A phenylalanine on one helix of the target was the most distinctive residue of the site, which extended from that helix across neighboring strands and loops. The target was a putative Se/S carrier protein-like domain-containing protein from Denitrobacterium detoxificans, possibly a single domain of it, and the binder was a 94-residue minibinder. All structures and binding effects described here were model predictions, not experimental findings.

Target sequence: MRLFSGKTETALVVAFDSTASAFAFSDAAGPAGIEGRLVPTPRSLSAGCGMAWRGAPASRESVESLLAAEGIDDARIALLQLK

Starting binder sequence: PSPEERIDQLIEKMDEYKKQGKPKSAIVDLAIEYLQILVDEGVSVDELNEGLKEIIAGGYFSDDTEESQEAFQDLLRRMKKLQRELERKLAALQ

In helix 3 of the starting binder, Asn49 lay against target Thr19, Leu52 against Phe23, Lys53 against Cys49, and Ile56 against Gly50 and Met51. Binder Asp64, in a loop, touched target Lys83. From helix 4, Phe72 covered target Leu38, Val39, Pro40 and Met51, while Gln73 met Arg37 and hydrogen-bonded to the Leu38 backbone. Binder Leu76 contacted target Phe23, Leu38 and Met51. Binder Met79 and Lys80 also reached that phenylalanine, the lysine forming a salt bridge with target Asp27. Each design was built on and compared with the working design, the best obtained up to that point.

Taken together, p.Asn49Lys + p.Gly58Ser appeared to disfavor predicted binding strongly. Both mutations lay in helix 3. Lys49 rested against target Thr19 as the asparagine had, and position 58 made no lasting target contact in either form. The contacts therefore did not explain the loss, and the starting binder remained the working design.

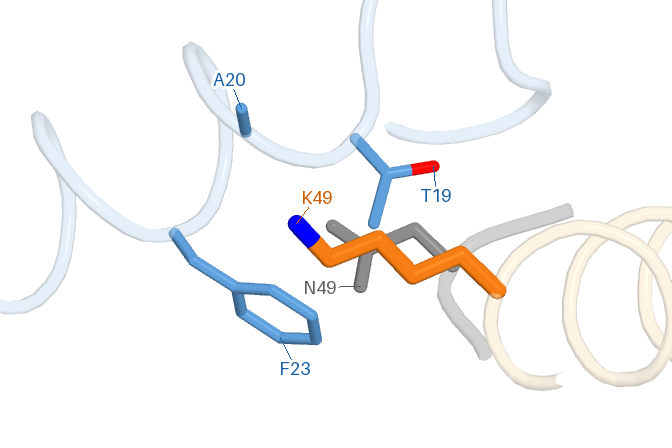
Close-up of p.Asn49Lys near target Thr19, Ala20 and Phe23, with the old side chain in gray, the new one in orange and target residues in blue. Here and below, any dashes link polar atoms that lie close in one sampled model; the text follows the consensus of the predictions, so the two can differ.

For p.Ala57Glu, the model expected binding to rise. Neither side chain at this helix 3 position made steady contact with the target, but binder Lys53 gained a hydrogen bond to the backbone of target Gly48, and binder Ile56 reached target Pro40. The benefit was thus probably indirect, perhaps a small adjustment in how the helix sat. This became the working design.

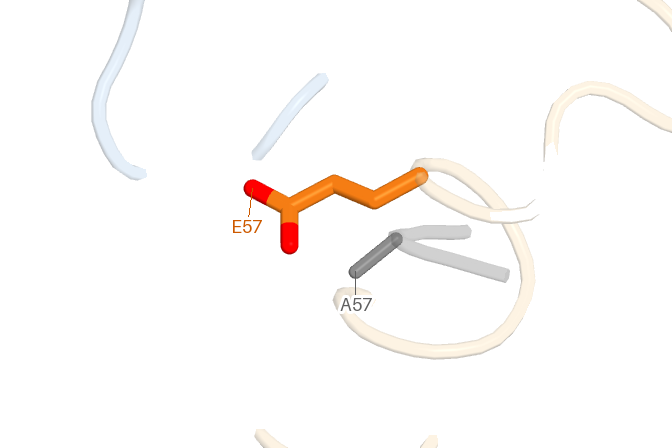
Close-up of p.Ala57Glu, with no target residue near enough to be drawn.

The p.Ile56Val + p.Gln69Phe variant was predicted to bind much less tightly than the working design. The shorter Val56 kept target Gly50 and Met51 but lost Pro40. In helix 4, Phe69 lay against target Arg37 and Val39, giving up the glutamine's hydrogen bond to the arginine. Binder Asn49 gained a hydrogen bond to target Thr19, while Asp64 left target Lys83. Either the reduced nonpolar coverage or the loss of a polar partner for the arginine could have been costly.

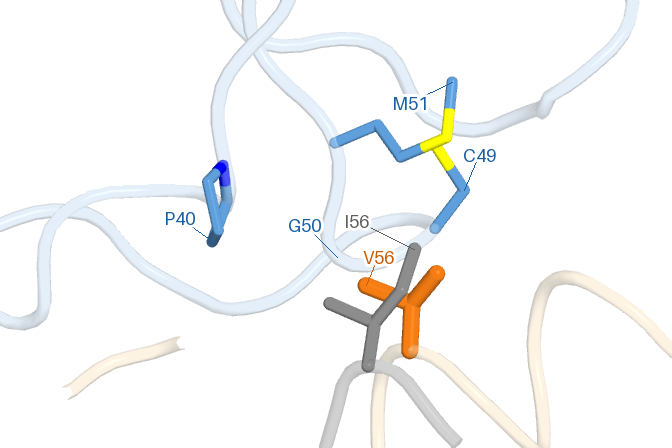
Close-up of p.Ile56Val with target Pro40, Cys49, Gly50 and Met51.

In combination, p.Leu76Ser + p.Lys80Asn appeared to weaken modelled binding greatly. The small, polar Ser76 only grazed target Phe23, Leu38 and Met51, which the leucine had covered. Asn80 still met target Phe23 but formed no salt bridge with Asp27, and binder Ile56 lost target Pro40 and Met51. Binder Arg84 took over the salt bridge, Gln83 reached target Phe23 and Asn49 bonded to target Thr19, but these gains seemingly could not offset a poorly filled hydrophobic center.

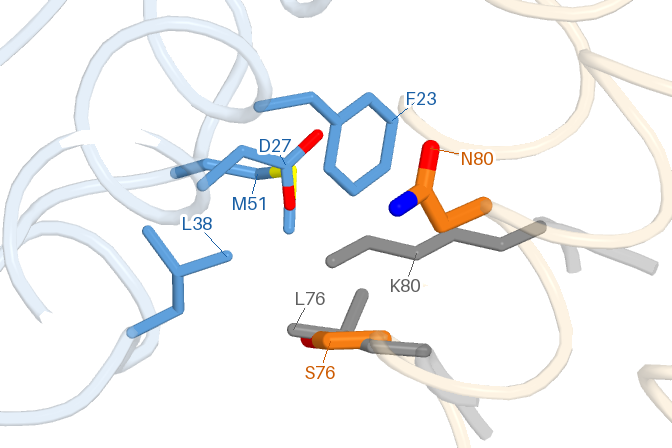
Close-up of p.Leu76Ser + p.Lys80Asn with target Phe23, Asp27, Leu38 and Met51.

With p.Gln69Trp + p.Leu76Phe, the model expected binding to fall sharply. Trp69 traded the hydrogen bond to target Arg37 for packing against Arg37 and Val39. Phe76 left target Phe23 and lay over Leu38, Val39, Pro40 and Met51, and the whole binder shifted. Binder Lys53, Ile56 and Phe72 lost target Cys49, Met51 and Leu38, respectively, while Asn49 and Gln83 bonded to target Thr19 and Leu52 reached target Met51. The added bulk may have displaced a fit that suited smaller residues.

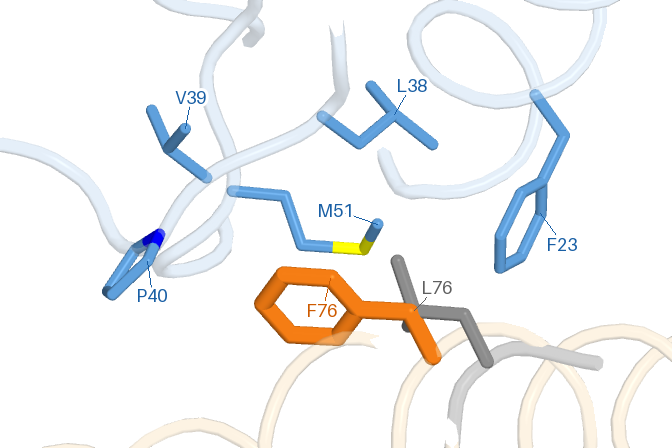
Close-up of p.Leu76Phe with target Phe23, Leu38, Val39, Pro40 and Met51.

The design carrying p.Lys53Arg + p.Ile56Val had far weaker predicted binding than the working design. Arg53 preserved the positive charge and the contact with target Cys49, but neither touched nor bonded to Gly48. Val56 retained only target Gly50, losing Pro40 and Met51. As in the earlier design containing it, valine seemed too short for this surface, although its effect was not isolated.

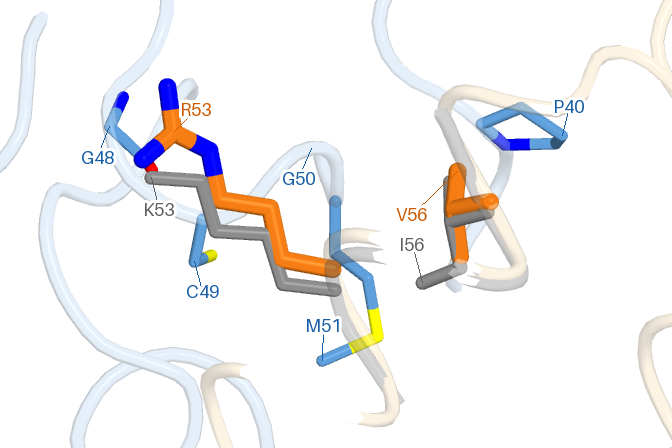
Close-up of p.Lys53Arg + p.Ile56Val with target Pro40, Gly48, Cys49, Gly50 and Met51.

As a pair, p.Lys53Gln + p.Ser62Phe appeared strongly unfavorable to predicted binding. Gln53 stayed against target Cys49 but lost Gly48 and its backbone hydrogen bond. In the binder loop, Phe62 settled on target Pro40, which the serine had only brushed, and binder Asn49 bonded to target Thr19. The added contacts were not enough, and the cost could not be assigned to either mutation.

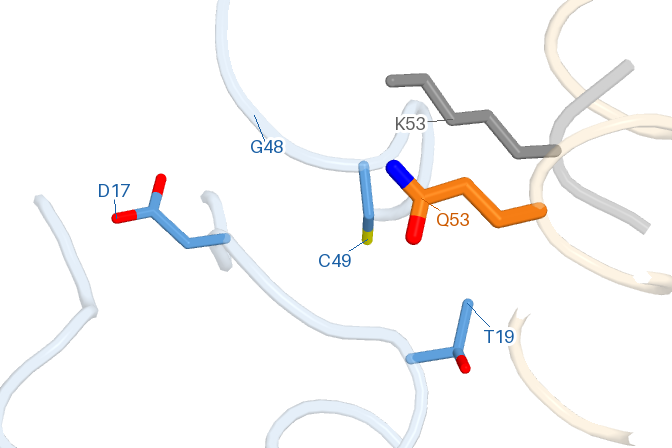
Close-up of p.Lys53Gln with target Asp17, Thr19, Gly48 and Cys49.

For p.Leu76Phe + p.Lys80Tyr, a steep fall in binding was expected. The model could not place this binder reliably, so no new contacts could be described. The mutations replaced the leucine over target Phe23, Leu38 and Met51 and the lysine paired with target Asp27. Crowding by aromatic rings on successive turns of helix 4, together with the lost charge, was a plausible cause.

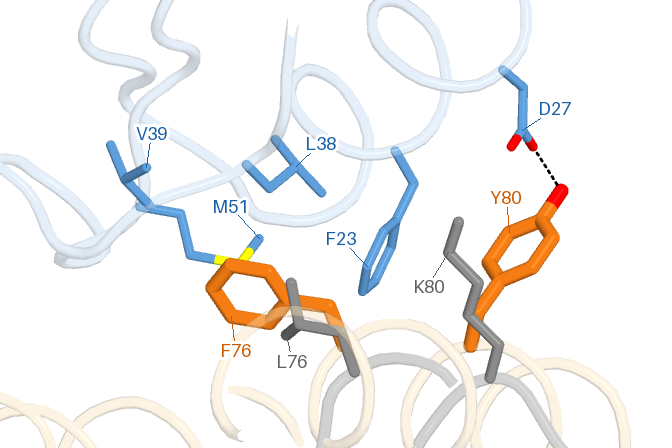
Close-up of p.Leu76Phe + p.Lys80Tyr with target Phe23, Asp27, Leu38, Val39 and Met51.

The p.Gln73Ala + p.Lys80Phe variant was computed to bind far more weakly than the working design. Again, no dependable binding mode emerged. Alanine lacked the amide with which binder Gln73 had bonded to the target Leu38 backbone, and phenylalanine could not form a salt bridge with target Asp27. Helix 4 may have needed such polar anchors to fix its position.

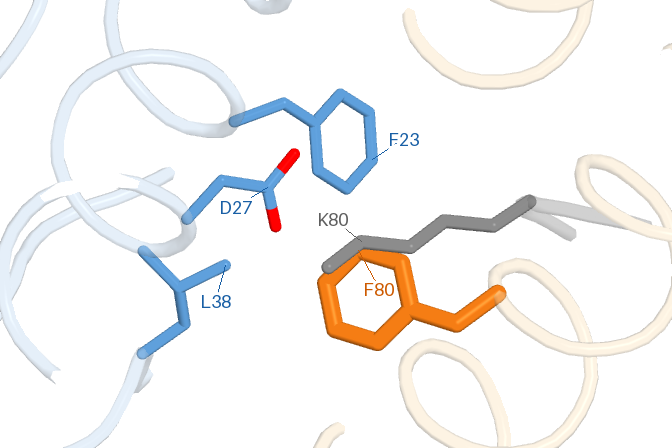
Close-up of p.Lys80Phe with target Phe23, Asp27 and Leu38.

Taken on its own, p.Lys80Arg appeared to disfavor predicted binding. Arginine reproduced both the lysine's packing against target Phe23 and its salt bridge with Asp27, so the contacts offered no explanation. The working design still carried p.Ala57Glu alone.

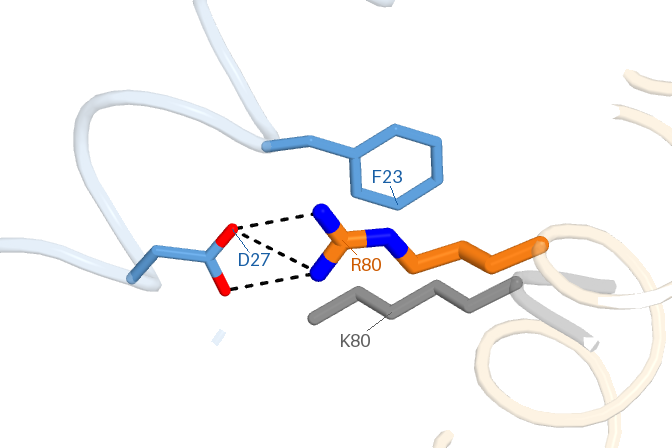
Close-up of p.Lys80Arg with target Phe23 and Asp27.

With p.Asn49Thr + p.Leu52Pro, the model expected a large drop in binding. Thr49 made only glancing contact with target Thr19, against which the asparagine had rested. Leu52 had been in light contact with target Thr19, Phe23 and Met51, and Pro52 kept only a faint touch on Thr19. Proline cannot donate a backbone hydrogen bond and may also have distorted helix 3.

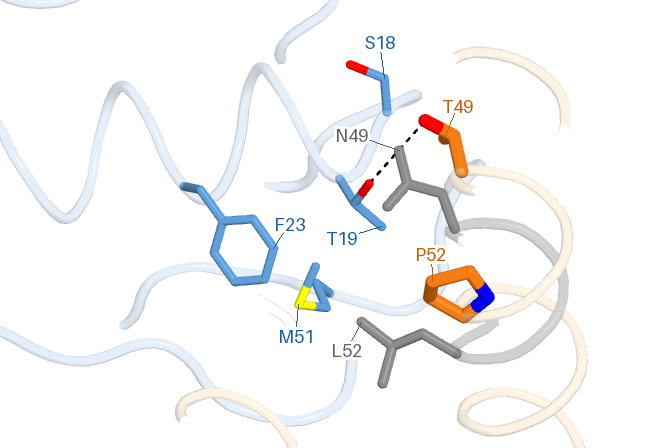
Close-up of p.Asn49Thr + p.Leu52Pro with target Ser18, Thr19, Phe23 and Met51.

The p.Ile56Phe + p.Ser62Thr design bound much less tightly than the working design in the model. Despite its size, Phe56 met target Gly50 and Met51 but missed Pro40. Thr62 skimmed target Pro40 just as the serine had, and binder Asn49 bonded to target Thr19. Along with the valine designs, this suggested that shape mattered at position 56 as well as hydrophobicity.

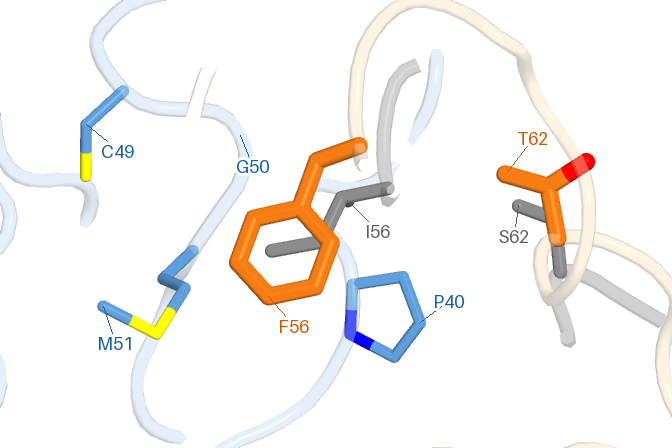
Close-up of p.Ile56Phe + p.Ser62Thr with target Pro40, Cys49, Gly50 and Met51.

Together, p.Lys53Glu + p.Asp64Ala appeared to favor predicted binding. Glu53 kept target Cys49 and exchanged the bond to the Gly48 backbone for a hydrogen bond to Thr19, whose hydroxyl is a suitable partner for a carboxylate. Ala64 touched target Lys83 as the aspartate had. Binder Gln83 gained target Phe23, while Ile56 lost target Pro40, so neither the Gly48 bond nor that Pro40 contact seemed essential. The new hydrogen bond may have helped, though the mutations were not separated. Both entered the working design.

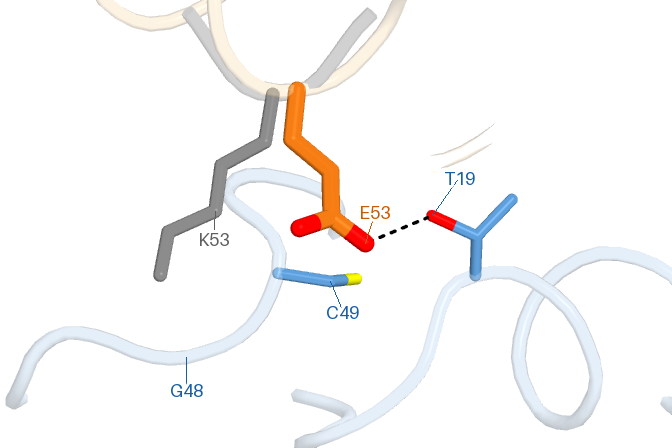
Close-up of p.Lys53Glu with target Thr19, Gly48 and Cys49.

For p.Asn49Ser + p.Leu76Phe, the model expected binding to decline steeply. It found no trustworthy arrangement of the complex. Serine shortened the side chain facing target Thr19, and phenylalanine enlarged the one facing target Phe23, Leu38 and Met51. Every design containing Phe76 had now shifted or lost its placement, which suggested a poor fit for the ring, although it was always accompanied by another mutation.

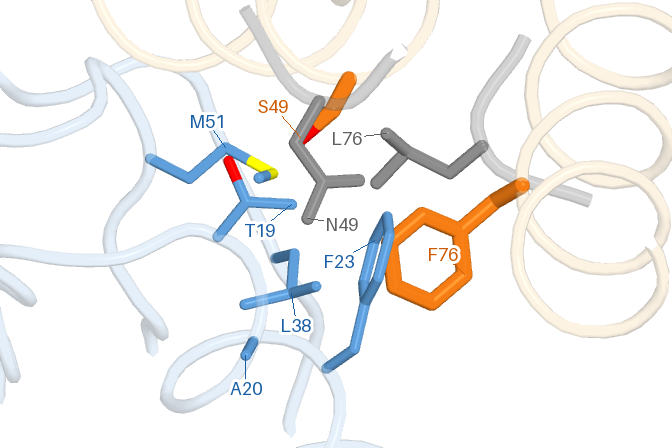
Close-up of p.Asn49Ser + p.Leu76Phe, laid onto the earlier design's pose, with target Thr19, Ala20, Phe23, Leu38 and Met51.

The p.Leu52Trp variant was predicted to bind far less tightly than the working design. Leu52 had lain against target Phe23, whereas the tryptophan contacted Thr19 and Met51 and hydrogen-bonded to the Cys49 backbone. Binder Ile56 and Phe72 both lost target Met51. The large indole thus seemed to gain its contacts at the expense of its neighbors' packing.

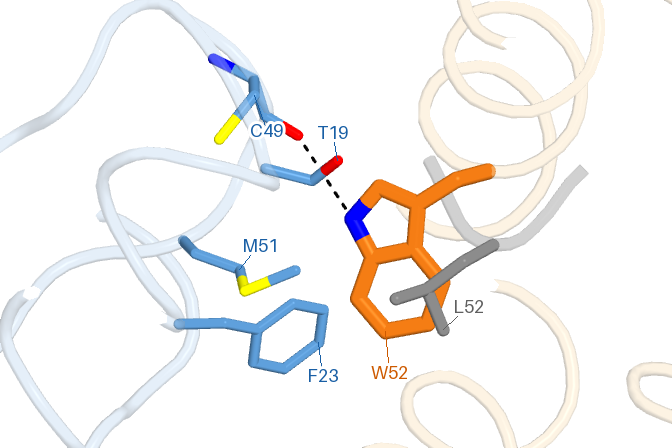
Close-up of p.Leu52Trp with target Thr19, Phe23, Cys49 and Met51.

Jointly, p.Leu76Tyr + p.Lys80Trp appeared to disfavor modelled binding heavily. The binder's position on the target became uncertain. As in the earlier design with rings at both positions, the likely reasons were excess bulk beside target Phe23 and the removal of the positive charge that had paired with target Asp27.

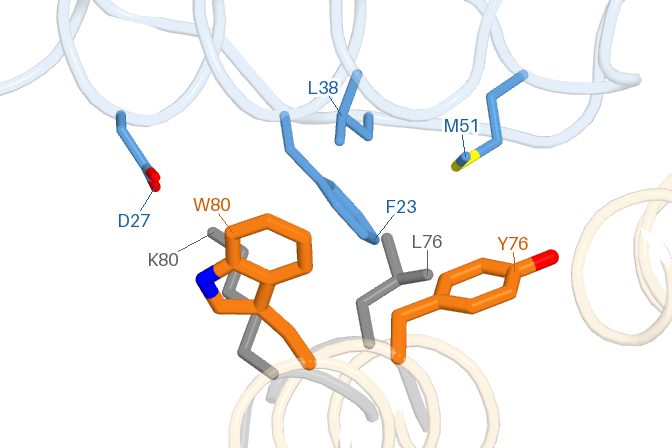
Close-up of p.Leu76Tyr + p.Lys80Trp, laid onto the earlier design's pose, with target Phe23, Asp27, Leu38 and Met51.

With p.Gln69Asp + p.Lys80Arg, binding was expected to rise. Gln69 had by then only brushed target Arg37 and Val39, whereas Asp69 lay against Arg37 and formed a salt bridge with it. Arg80 kept the lysine's interactions with target Phe23 and Asp27. Because p.Lys80Arg alone had lowered predicted binding, the new charge pair was the likelier source of the gain, but that comparison had used an earlier working design and Asp69 was not tested alone. Both mutations were carried forward.

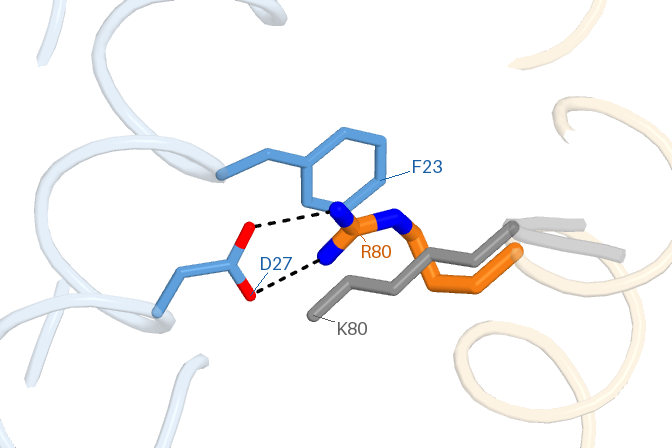
Close-up of p.Lys80Arg with target Phe23 and Asp27.

The p.Leu48Phe design had weaker predicted binding than the working design. This helix 3 position had no stable contact with the target before or after. Nevertheless, binder Glu53 went from hydrogen bonding with target Thr19 to simple contact, and Asn49 took up a bond to it instead. Binder Leu76 lost target Met51, and Gln83 lost target Phe23. The larger side chain may have altered the binder's own packing and so disturbed the interface.

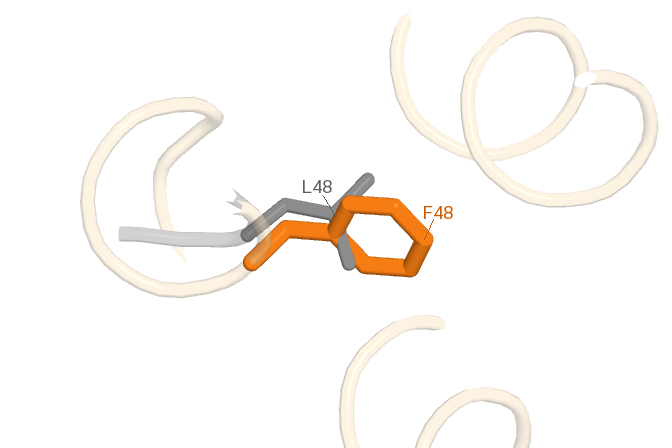
Close-up of p.Leu48Phe, with no target residue near enough to be drawn.

Taken together, p.Glu53Lys + p.Arg80Met appeared to disfavor predicted binding strongly. Lys53 kept target Cys49 but lost the hydrogen bond to Thr19, and Met80 kept target Phe23 but lost the salt bridge with Asp27. Binder Ile56 regained target Pro40, while Gln73 lost target Arg37, and Met79 and Gln83 lost target Phe23. Packing at the mutated positions apparently could not substitute for their polar interactions.

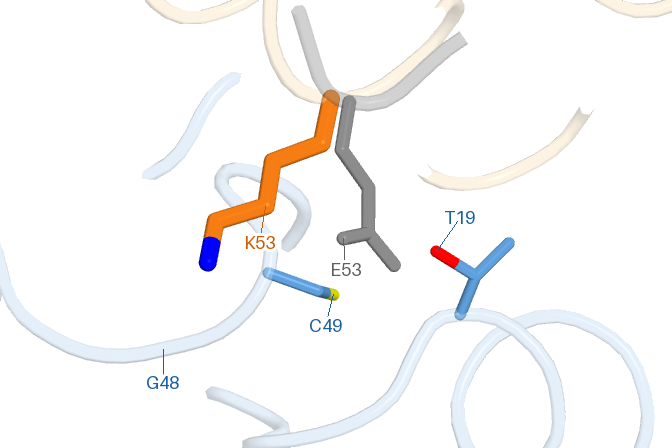
Close-up of p.Glu53Lys with target Thr19, Gly48 and Cys49.

The best design overall carried p.Lys53Glu + p.Ala57Glu + p.Asp64Ala + p.Gln69Asp + p.Lys80Arg. It was predicted to bind far better than the starting binder, and its interface was modelled with confidence.

Final binder sequence: PSPEERIDQLIEKMDEYKKQGKPKSAIVDLAIEYLQILVDEGVSVDELNEGLEEIIEGGYFSDATEESDEAFQDLLRRMRKLQRELERKLAALQ

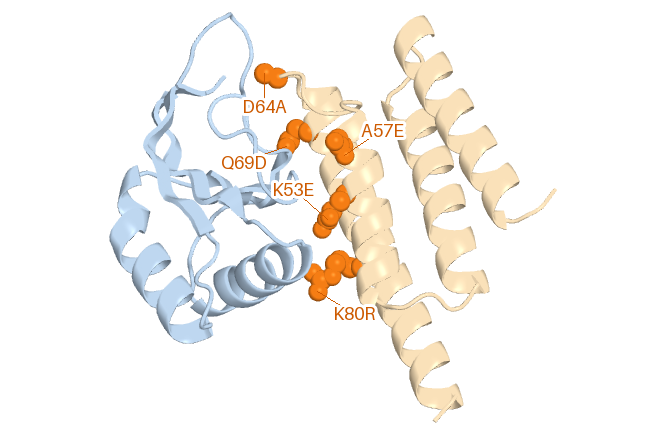
The whole final complex, with the target in pale blue, the binder in pale orange and the side chains that differ from the start as orange spheres.

The predictions favored a closely fitted hydrophobic center over target Phe23, Met51 and the strand from Leu38 to Pro40. On the binder, this meant medium-sized aliphatic side chains at Leu52, Ile56 and Leu76, alongside Phe72 and Met79, which were never varied. Around that center they favored complementary polar groups: Glu53 for target Thr19, Asp69 for target Arg37, Gln73 for the target Leu38 backbone, and a positive residue at position 80 for target Asp27, with no evidence that arginine surpassed lysine. Binder Asn49 was retained beside target Thr19, and Glu57 seemed to help without touching the target. Most of these preferences were inferred from paired mutations. The predictions argued against aromatic rings at binder positions 48, 52, 56, 69, 76 and 80, smaller side chains at 56 or 76, proline within helix 3, and loss of the positive charge at 80.